The target was quinol monooxygenase YgiN from Roseobacteraceae.

Target sequence: MYKFIITIDCQPGTRDRILAQAPEAQAATRAEPGCIAYDFYTCTDNPDRLVFVESWKDEAAHAFHMRQAHTQRFIAHHEQFHDRLTFETINVAST

Starting nanobody (VHH), numbered sequentially along the chain: EVQLVESGGGLVQPGGSLRLSCAASGSISSIIWMAWYRQAPGKGRELVAGINYFGDTIYADSVKGRFTISRDNAKNTLYLQMNSLRPEDTAVYYCAFMADDPEDREYHAYWGQGTLVTVSS

Computed backbone of the complex, before any changes:
């Protein structure tokens, strides 16, 4: 399993612009083969922070996701509104 | 530090063509996304075309079939070929790269300062 957390620090007042596209992005991504989870979260006390938690069958499933037109459109949308995007890979032991 | 410089803008008549270039300075090995945006006076900025690390492309519906995004990876240069230009294409065009900073595991959106395209008779 290939899992990571993406944190976006949005420009003030812009988080809702990104969230407006979340239902479409989640629906398209969750339909991809190899997508285990694709969830958006907000910070309860920071109105400018958005967190994605993504789980993929393997690295190839994530690479396939990065090649999709809907992924590219979502990146083009949100890159206009954030100062920083942090990417953290989480290694999950398989038992 | 990555710096983006656009060139190739100018004044052109309707139906004409321009080719925009965006050159990135410095060593760039972690670009995941490159795009052209435009902003007309009094309007919001909009995506024109994008290309990812794999070479997959997207276009705004308004430019499909007229504009072509391409890149030269050896030169870290992004291009936009604009054909059949219309007055509605008049805008400042910006390039943007989303690239990784490996020391702090952050992606950043780098933006150029823009190049003006005016389509007018």
């Amino acid at each position: 399993m290939y899992k990571f957390i993406i944190t976006i620090d949005c420009q003030p007042g812009t988080r809702d612009r990104i969230l407006a596209q979340a239902p479409e992005a989640q629906a398209a991504t969750r339909a991809e083969p190899g997508c285990i989870a694709y969830d958006f979260y907000t910070c309860t006390d920071n109105p400018d922070r958005l967190v994605f938690v993504e789980s993929w069958k393997d690295e190839a499933a994530h690479a396939f996701h990065m090649r999709q037109a809907h992924t590219q459109r979502f990146i083009a949308h949100h890159e206009q509104f954030h100062d920083r995007l942090t990417f953290e890979t989480i290694n999950v032991a398989s038992t | 530090e990555v710096q983006l410089v656009e060139s190739g803008g100018g004044l052109v008549q309707p139906g004409g063509s321009l080719r925009l270039s965006c050159a990135a300075s410095g060593s760039i090995s972690s670009i995941i996304w490159m795009a052209w945006y435009r902003q007309a006076p009094g309007k919001g900025r909009e995506l024109v075309a994008g290309i990812n690390y794999f070479g997959d492309t997207i276009y705004a519906d308004s430019v499909k079939g007229r504009f072509t995004i391409s890149r030269d990876n050896a030169k870290n240069t992004l291009y936009l070929q604009m054909n059949s230009l219309r007055p509605e294409d008049t805008a400042v065009y910006y390039c943007a790269f989303m690239a990784d900073d490996p020391e702090d595991r952050e992606y950043h959106a780098y933006w150029g300062q823009g190049t003006l395209v005016t389509v007018s008779s």

All structures and binding outcomes here are computer predictions, not measurements.

## Mutant 1: Asp56→Glu/Tyr107→Phe

The binder's Asp56, in CDR2, formed a salt bridge with target Arg67. Tyr107, in CDR3, lay against target Leu85 and Phe87 and shared a backbone hydrogen bond with Leu85.

Computed binding fell sharply from the starting design, and no reliable pose emerged. Glutamate keeps the charge but reaches farther, which may have spoiled the salt bridge, though the lost tyrosine hydroxyl could not be ruled out here.

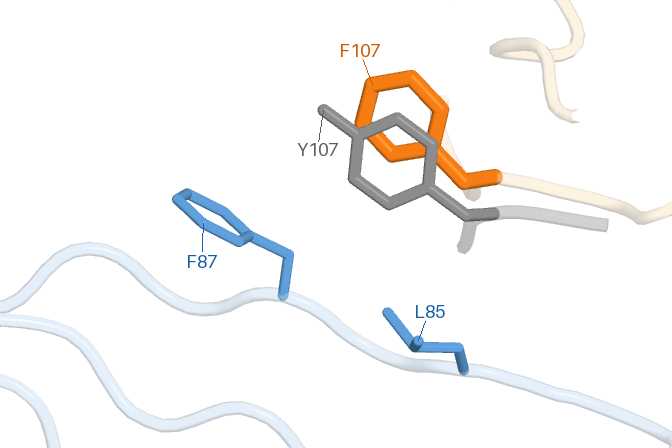
Tyr107→Phe overlaid on the earlier pose near target Leu85 and Phe87, with the old side chain gray, the new one orange and target residues blue. Each close-up shows one of several predicted models, with close polar atoms joined by dashes; some don't hold up in repeat predictions, and the text doesn't count them.

## Mutant 2: Phe54→Tyr/Arg105→Asn

Phe54 in CDR2 rested on Ala63 and Arg67 in a helical part of the target. Arg105 in CDR3 only grazed target Phe87.

Computed binding went up, making this the best design so far. Tyr54 kept the same partners and Asn105 had no lasting contact, so the contacts left the gain unexplained. Removing a positive charge facing an arginine-bearing surface may have helped.

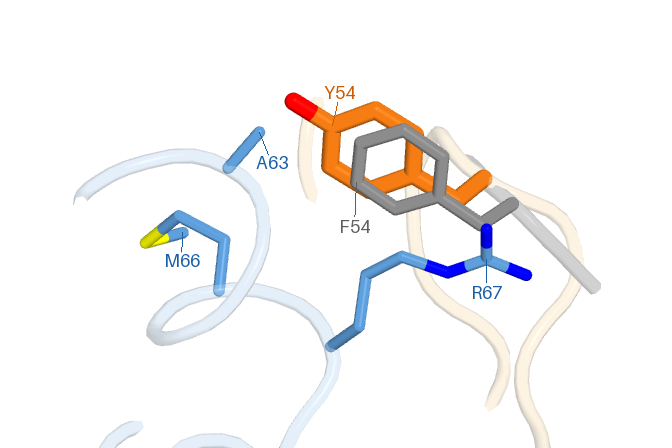
Phe54→Tyr beside target Ala63, Met66 and Arg67.

## Mutant 3: Trp33→Tyr/Ala96→Trp/His108→Gly

Trp33 in CDR1 covered target Gln72, Ile75 and Ala76 and hydrogen-bonded to Glu79. In CDR3, Ala96 brushed that same glutamate, while His108 hydrogen-bonded to the backbone of target Asp83.

The result was a large drop in computed binding. Trp96 reached target His82, but the binder shifted, Tyr33 held only Gln72 and Ala76, and Gly108 lost the bond to Asp83. Binder Tyr37 and Asn52 also lost their hydrogen bonds to target Glu79 and Met66, respectively. A tryptophan in an alanine's space may have pushed the binder out of position.

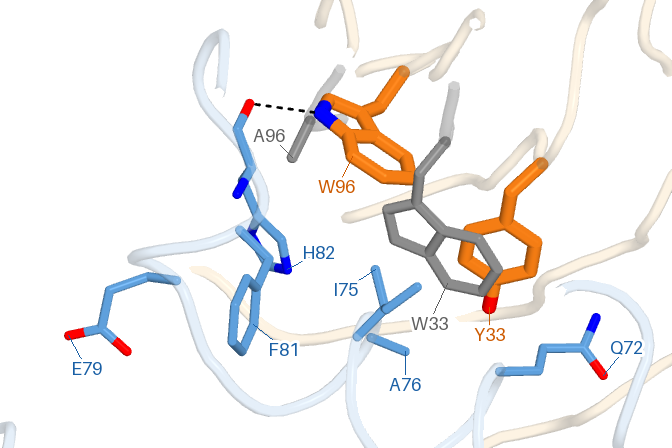
Trp33→Tyr and Ala96→Trp near target Gln72, Ile75, Ala76, Glu79 and His82.

## Mutant 4: Trp33→Leu/Met98→Leu

Alongside the helix contacts of Trp33, Met98 in CDR3 lay against target Ile75, His78 and Glu79.

This pair raised computed binding and was carried forward. Leu33 sat on target Ile75 and Ala76, and Leu98 on Glu79. Binder Tyr54 left target Ala63, but other contacts appeared: Ile32 with target Ile75, Asn52 with target Gln72, and a hydrogen bond from the Tyr59 backbone to target Arg73. Trimming bulk probably let neighboring residues settle against the helix, repaying the lost tryptophan hydrogen bond.

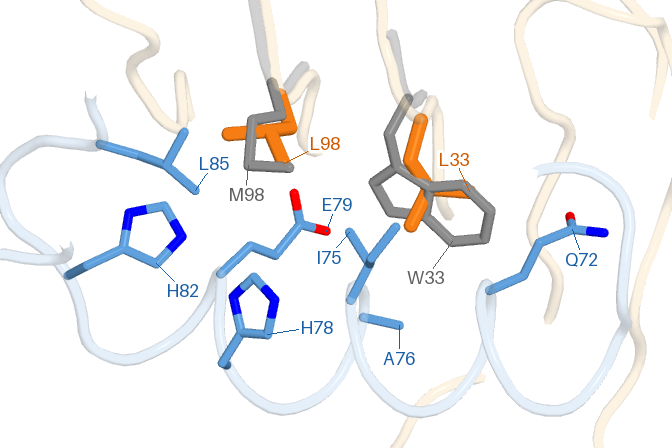
Trp33→Leu and Met98→Leu near target Ile75, Ala76, His78 and Glu79.

## Mutant 5: Tyr54→Lys/Leu98→Met/Tyr107→Trp

In the new best design so far, Tyr54 touched target Arg67, Leu98 touched Glu79, and Tyr107 paired with Leu85.

Computed binding went down steeply, leaving no dependable pose. Methionine had been accommodated at 98 before, so the likelier causes were a positive lysine facing target Arg67 or an oversized ring at 107.

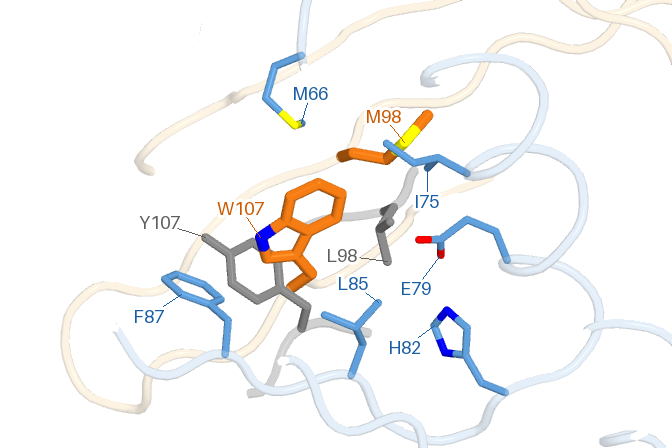
Tyr107→Trp and Leu98→Met near target Ile75, Glu79, Leu85 and Phe87.

## Mutant 6: Leu33→Ile/Tyr107→Leu

Leu33 lay on target Ile75 and Ala76, and Tyr107 met target Leu85 through both packing and a backbone hydrogen bond.

These substitutions lowered computed binding. Leu107 preserved both interactions, but Ile33 moved to target Gln72 and binder Ile32 lost target Ile75. Either altered packing on the helix or the missing aromatic ring could have been responsible.

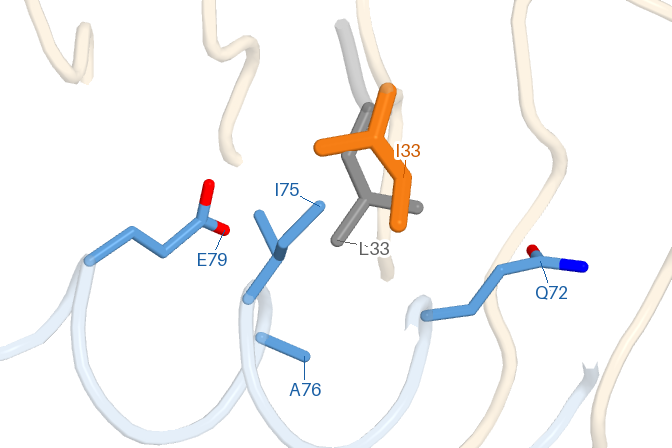
Leu33→Ile beside target Gln72, Ile75, Ala76 and Glu79.

## Mutant 7: Ile58→Ser/Glu106→Trp

Ile58 in CDR2 nestled against target Ala69, Gln72 and Arg73. Glu106 in CDR3 formed a salt bridge with target Arg84 and touched Thr86.

Computed binding dropped far below the best design so far. Trp106 spread over target Arg84, Leu85 and Thr86, while Ser58 hardly reached Gln72. Contacts made by binder Tyr37, Tyr59 and Ala109 were lost too. The extra aromatic surface apparently could not replace a charge pair and a well-fitted hydrophobic side chain.

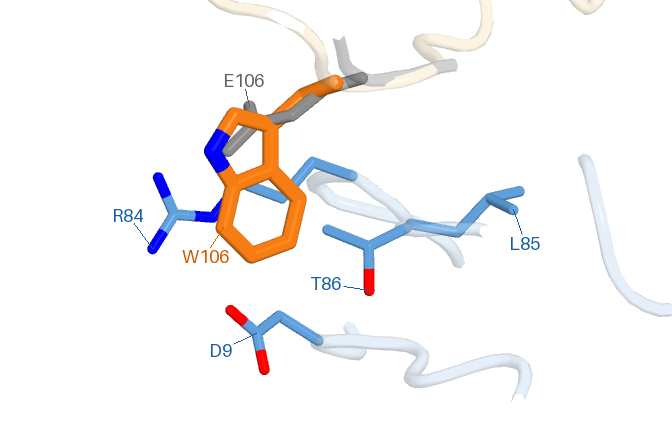
Glu106→Trp beside target Arg84, Leu85 and Thr86.

## Mutant 8: Tyr54→Arg/Leu98→Ile

Tyr54 leaned on target Arg67, and Leu98 on target Glu79.

A heavy loss of computed binding followed. The pose moved and neither new residue kept a steady contact. Binder Ile32 and Leu33 came off target Ile75, and Tyr37 lost its hydrogen bond to target Glu79. Repulsion from target Arg67 would fit both this mutant and the one carrying Lys54, although isoleucine's branching near the backbone may also have fitted poorly.

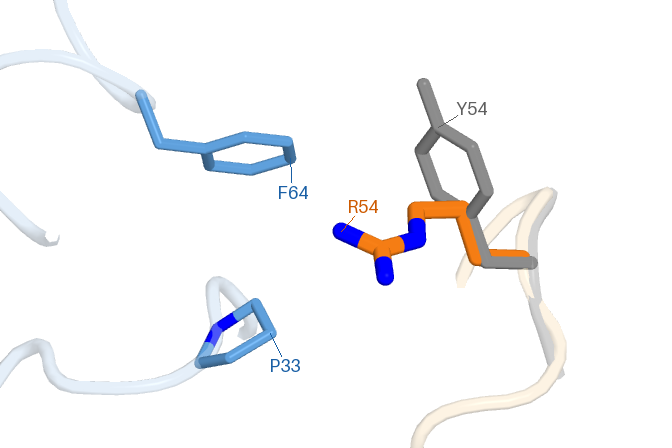
Tyr54→Arg, with the old binder overlaid on the new pose, near target Pro33 and Phe64.

## Mutant 9: Ile51→Thr/Tyr54→Arg/Glu106→Arg

Ile51 in CDR2 made only a glancing contact with target Gln72. Tyr54 faced target Arg67, and Glu106 paired with target Arg84.

Computed binding plunged, and the binder could not be placed with confidence. Each new arginine stood where it would face a target arginine, making charge repulsion a plausible cause. The effect of Thr51 could not be separated out.

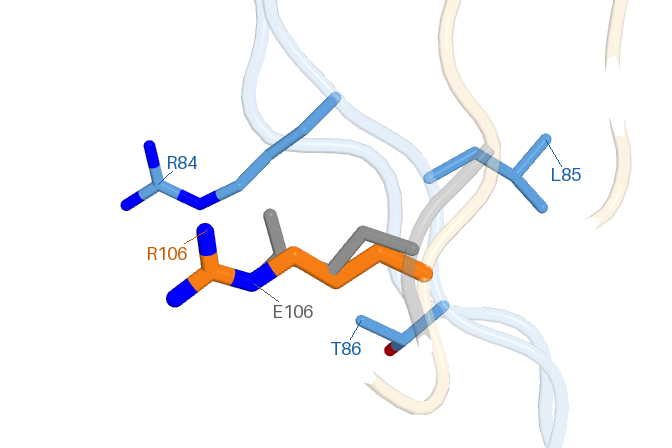
Glu106→Arg overlaid on the earlier pose near target Arg84, Leu85 and Thr86.

## Mutant 10: Asp56→Tyr/Tyr107→Asn

Asp56 supplied the salt bridge to target Arg67, and Tyr107 sat against Leu85 on the target's strand.

Computed binding went down by a wide margin, with no trustworthy pose. Tyrosine cannot balance an arginine's charge and asparagine offers little nonpolar surface to a leucine, so both sites were probably weakened.

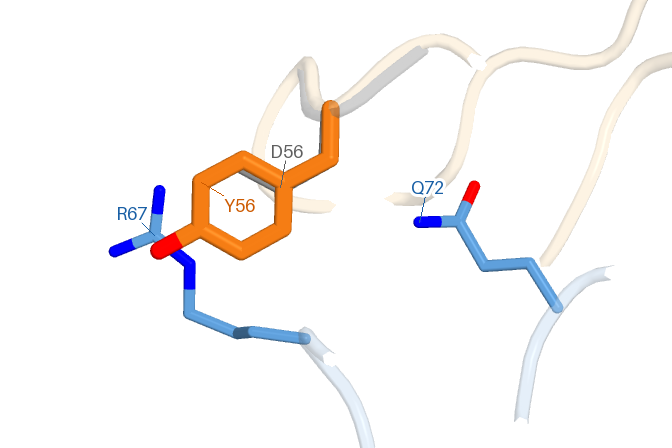
Asp56→Tyr overlaid on the earlier pose near target Arg67 and Gln72.

## Mutant 11: Leu33→Met/Gly50→Met

Leu33 contacted target Ile75 and Ala76, while Gly50 in CDR2 just skimmed target Gln72.

Here computed binding declined. Met33 reached target Ile75 and Glu79, and Met50 reached Gln72 and Ala76. However, binder Ile32, Tyr37 and Tyr59 lost their contacts with target Ile75, Ala76 and Arg73, respectively. The longer side chains may have propped the binder away from the helix.

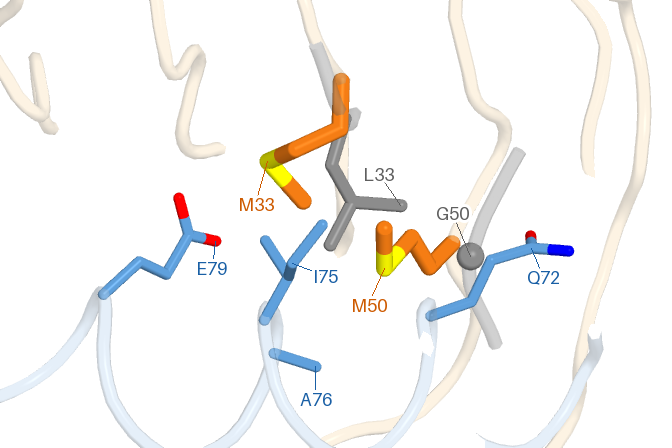
Leu33→Met and Gly50→Met near target Gln72, Ile75, Ala76 and Glu79.

## Mutant 12: Tyr53→Gly/Asp104→Thr

Neither Tyr53 in CDR2 nor Asp104 in CDR3 had a consistent contact with the target.

Computed binding rose, and this became the best design so far. The new residues did not engage the target either, so contacts did not explain the gain. A change in loop shape or flexibility was one possibility.

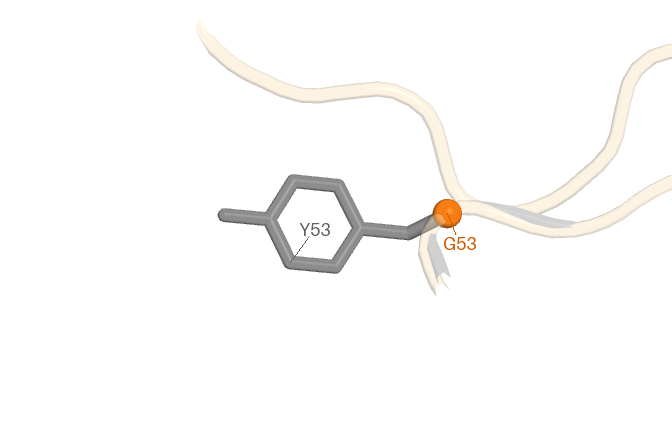
Tyr53→Gly, with no target residue close enough to be drawn.

## Mutant 13: Asp100→Arg/Glu103→Gly/Ala109→Thr

All three positions were in CDR3. Asp100 and Glu103 had no steady partners, and Ala109 rested on target Glu79.

Computed binding went up, and all three substitutions were kept. Thr109 retained the packing and added a hydrogen bond to the Glu79 backbone, as its hydroxyl allows. Binder Asn105 also gained a backbone hydrogen bond with target Phe87. Arg100 and Gly103 stayed off the target but may have helped the loop line up along the strand, so no single substitution could take the credit.

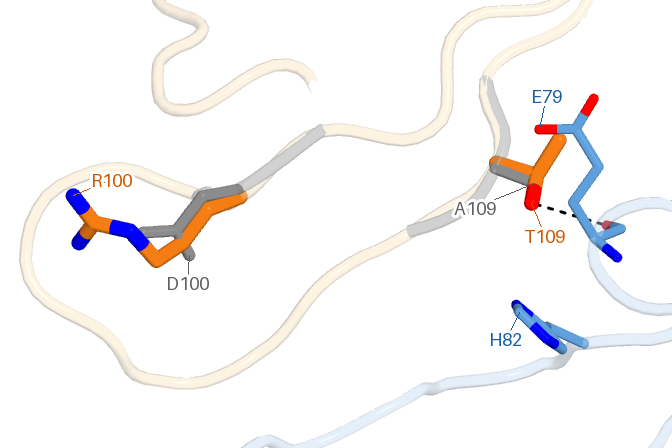
Ala109→Thr and Asp100→Arg, with target Glu79 and His82.

## Mutant 14: Ile51→Asp/Tyr107→Trp

Ile51 lightly touched target Gln72, and Tyr107 held its backbone pairing with target Leu85.

Computed binding fell a long way. Asp51 had no stable contact, and Trp107 left the strand for target Met66. Binder Ile32 also reached Met66, while His108 lost target Asp83 and Arg84. Tryptophan may have been too large for the strand site, and a charge at the usually inward-facing position 51 may have disturbed CDR2.

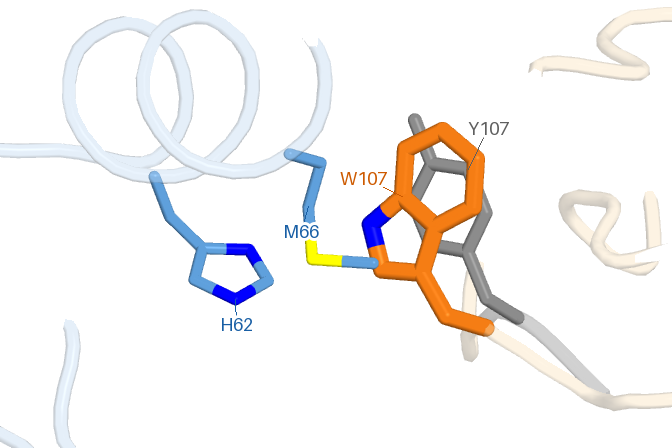
Tyr107→Trp, with the old binder overlaid on the new pose, near target His62 and Met66.

## Mutant 15: Leu33→Ile/Tyr107→Phe

Leu33 still covered target Ile75 and Ala76, and Tyr107 still paired with target Leu85.

Computed binding was essentially unchanged, so mutant 13 remained the best design so far. Ile33 touched the helix only lightly, and Phe107 kept both interactions with Leu85. The hydroxyl at 107 therefore seemed dispensable. Although the backgrounds differed, this pointed to Glu56 as the problem in mutant 1 and Leu107 in mutant 6.

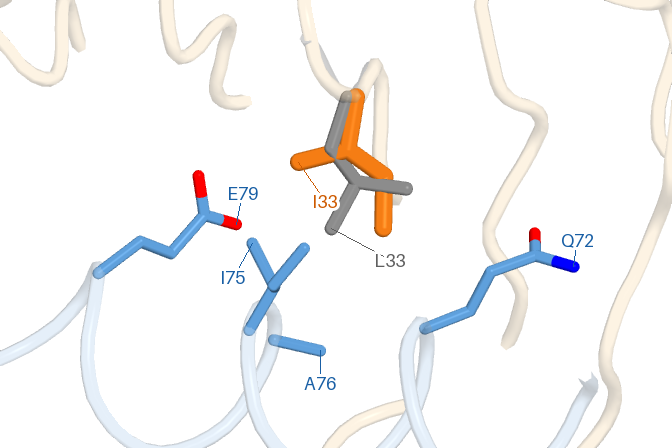
Leu33→Ile near target Gln72, Ile75, Ala76 and Glu79.

## Mutant 16: Ile58→Ala/Asn105→Phe

Ile58 sat among target Ala69, Gln72 and Arg73, and Asn105 was bonded backbone to backbone with target Phe87.

This combination brought computed binding down. Ala58 scarcely met Gln72, and Phe105 only brushed target Leu85, Thr86 and Phe87, without the hydrogen bond. Alanine, like serine earlier, was probably too small for the helix site, and looser strand pairing may have added to the loss.

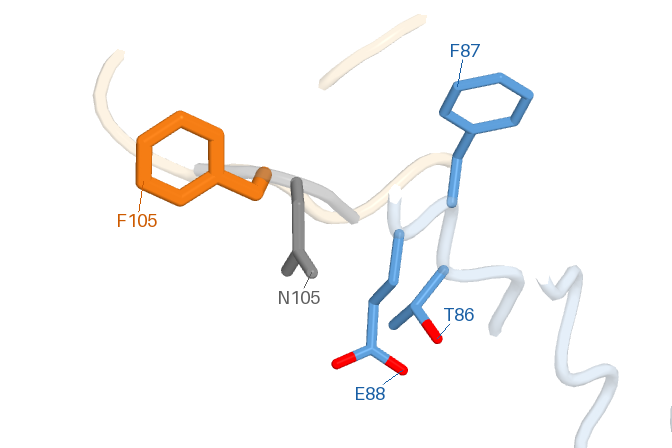
Asn105→Phe beside target Thr86, Phe87 and Glu88.

## Mutant 17: Asp101→Glu/His108→Tyr

Asp101 in CDR3 had no regular target contact. His108 hydrogen-bonded to the backbone of target Asp83 and lay against Arg84.

Computed binding held about level, and the substitutions were not kept. Glu101 stayed off the target, while Tyr108 lost the hydrogen bond but remained on Arg84. A ring against that arginine may have mattered more than the bond.

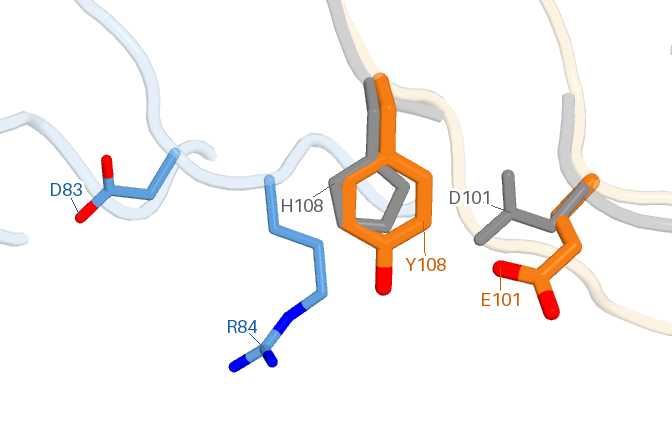
His108→Tyr and Asp101→Glu, with target Asp83 and Arg84.

## Mutant 18: Ile58→Leu/Thr109→Leu

Ile58 bridged target Ala69, Gln72 and Arg73. Thr109 touched target Glu79 and hydrogen-bonded to its backbone.

Computed binding suffered a large fall. Leu58 kept only Gln72, and Leu109 touched target Glu79 and Gln80 without the hydrogen bond. Binder Leu47 gained target His77, but Asn52 lost target Met66 and Gln72, and His108 lost its bond to target Asp83. Position 58 may need isoleucine's shape as well as its size, though the added bulk at 109 could also have unseated the binder.

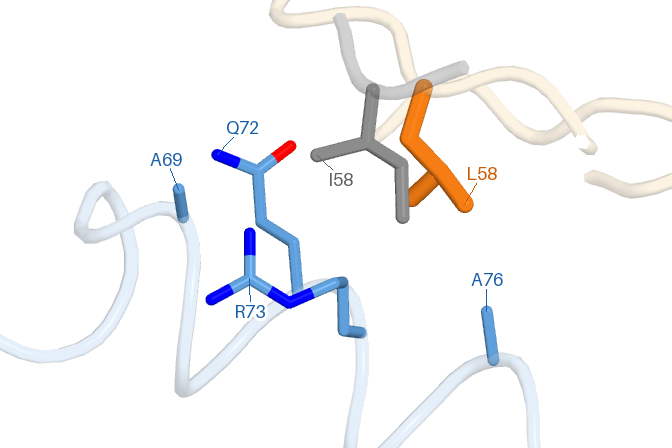
Ile58→Leu among target Ala69, Gln72, Arg73 and Ala76.

## Mutant 19: Ile58→Pro/Tyr107→Arg

Ile58 lay on the target helix at Ala69, Gln72 and Arg73, and Tyr107 on the strand at Leu85.

Computed binding went down drastically, and no credible pose remained. Proline may have distorted the binder's backbone next to Tyr59, while arginine would have brought a charge to a hydrophobic site.

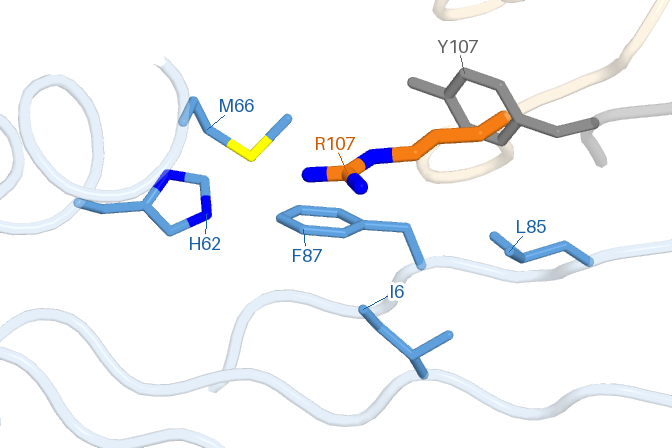
Tyr107→Arg near target Met66, Leu85 and Phe87.

## What this target wants from a binder

The best design overall was mutant 13, with computed binding far above the start. It combined Trp33→Leu, Tyr53→Gly, Phe54→Tyr, Met98→Leu, Asp100→Arg, Glu103→Gly, Asp104→Thr, Arg105→Asn and Ala109→Thr.

Final sequence: EVQLVESGGGLVQPGGSLRLSCAASGSISSIILMAWYRQAPGKGRELVAGINGYGDTIYADSVKGRFTISRDNAKNTLYLQMNSLRPEDTAVYYCAFLARDPGTNEYHTYWGQGTLVTVSS

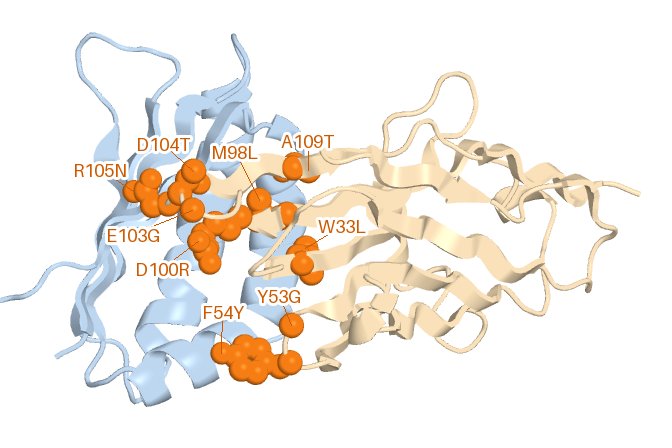
The final complex, with the target pale blue, the binder pale orange and the side chains that differ from the start as orange spheres.

Against the target's helical surface, the predictions favored moderate hydrophobic side chains: leucine or isoleucine at binder position 33 near Ile75 and Ala76, leucine at 98 on Glu79 and His82, and isoleucine at 58 among Ala69, Gln72 and Arg73. Target Arg67 was best served by an aromatic ring at 54 and aspartate at 56, with binder Asn52 bonding to the neighboring Met66 backbone. Around target Glu79 and Gln80, the favored arrangement used threonine at 109 and the unchanged framework residues Tyr37, Arg45 and Trp111.

Along the target's strand, the predictions favored CDR3 backbone pairing, from Asn105 to target Phe87 and from tyrosine or phenylalanine at 107 to target Leu85. Glutamate at 106 and histidine or tyrosine at 108 suited target Arg84, although the final model showed Glu106 packing there without its earlier salt bridge.

The predictions argued against positive charges at 54 and 106, replacing Asp56 or Ile58, extra bulk at 50, 96 or 109, and tryptophan or non-aromatic residues at 107. Every mutant changed more than one position, so these preferences remain inferences from combinations.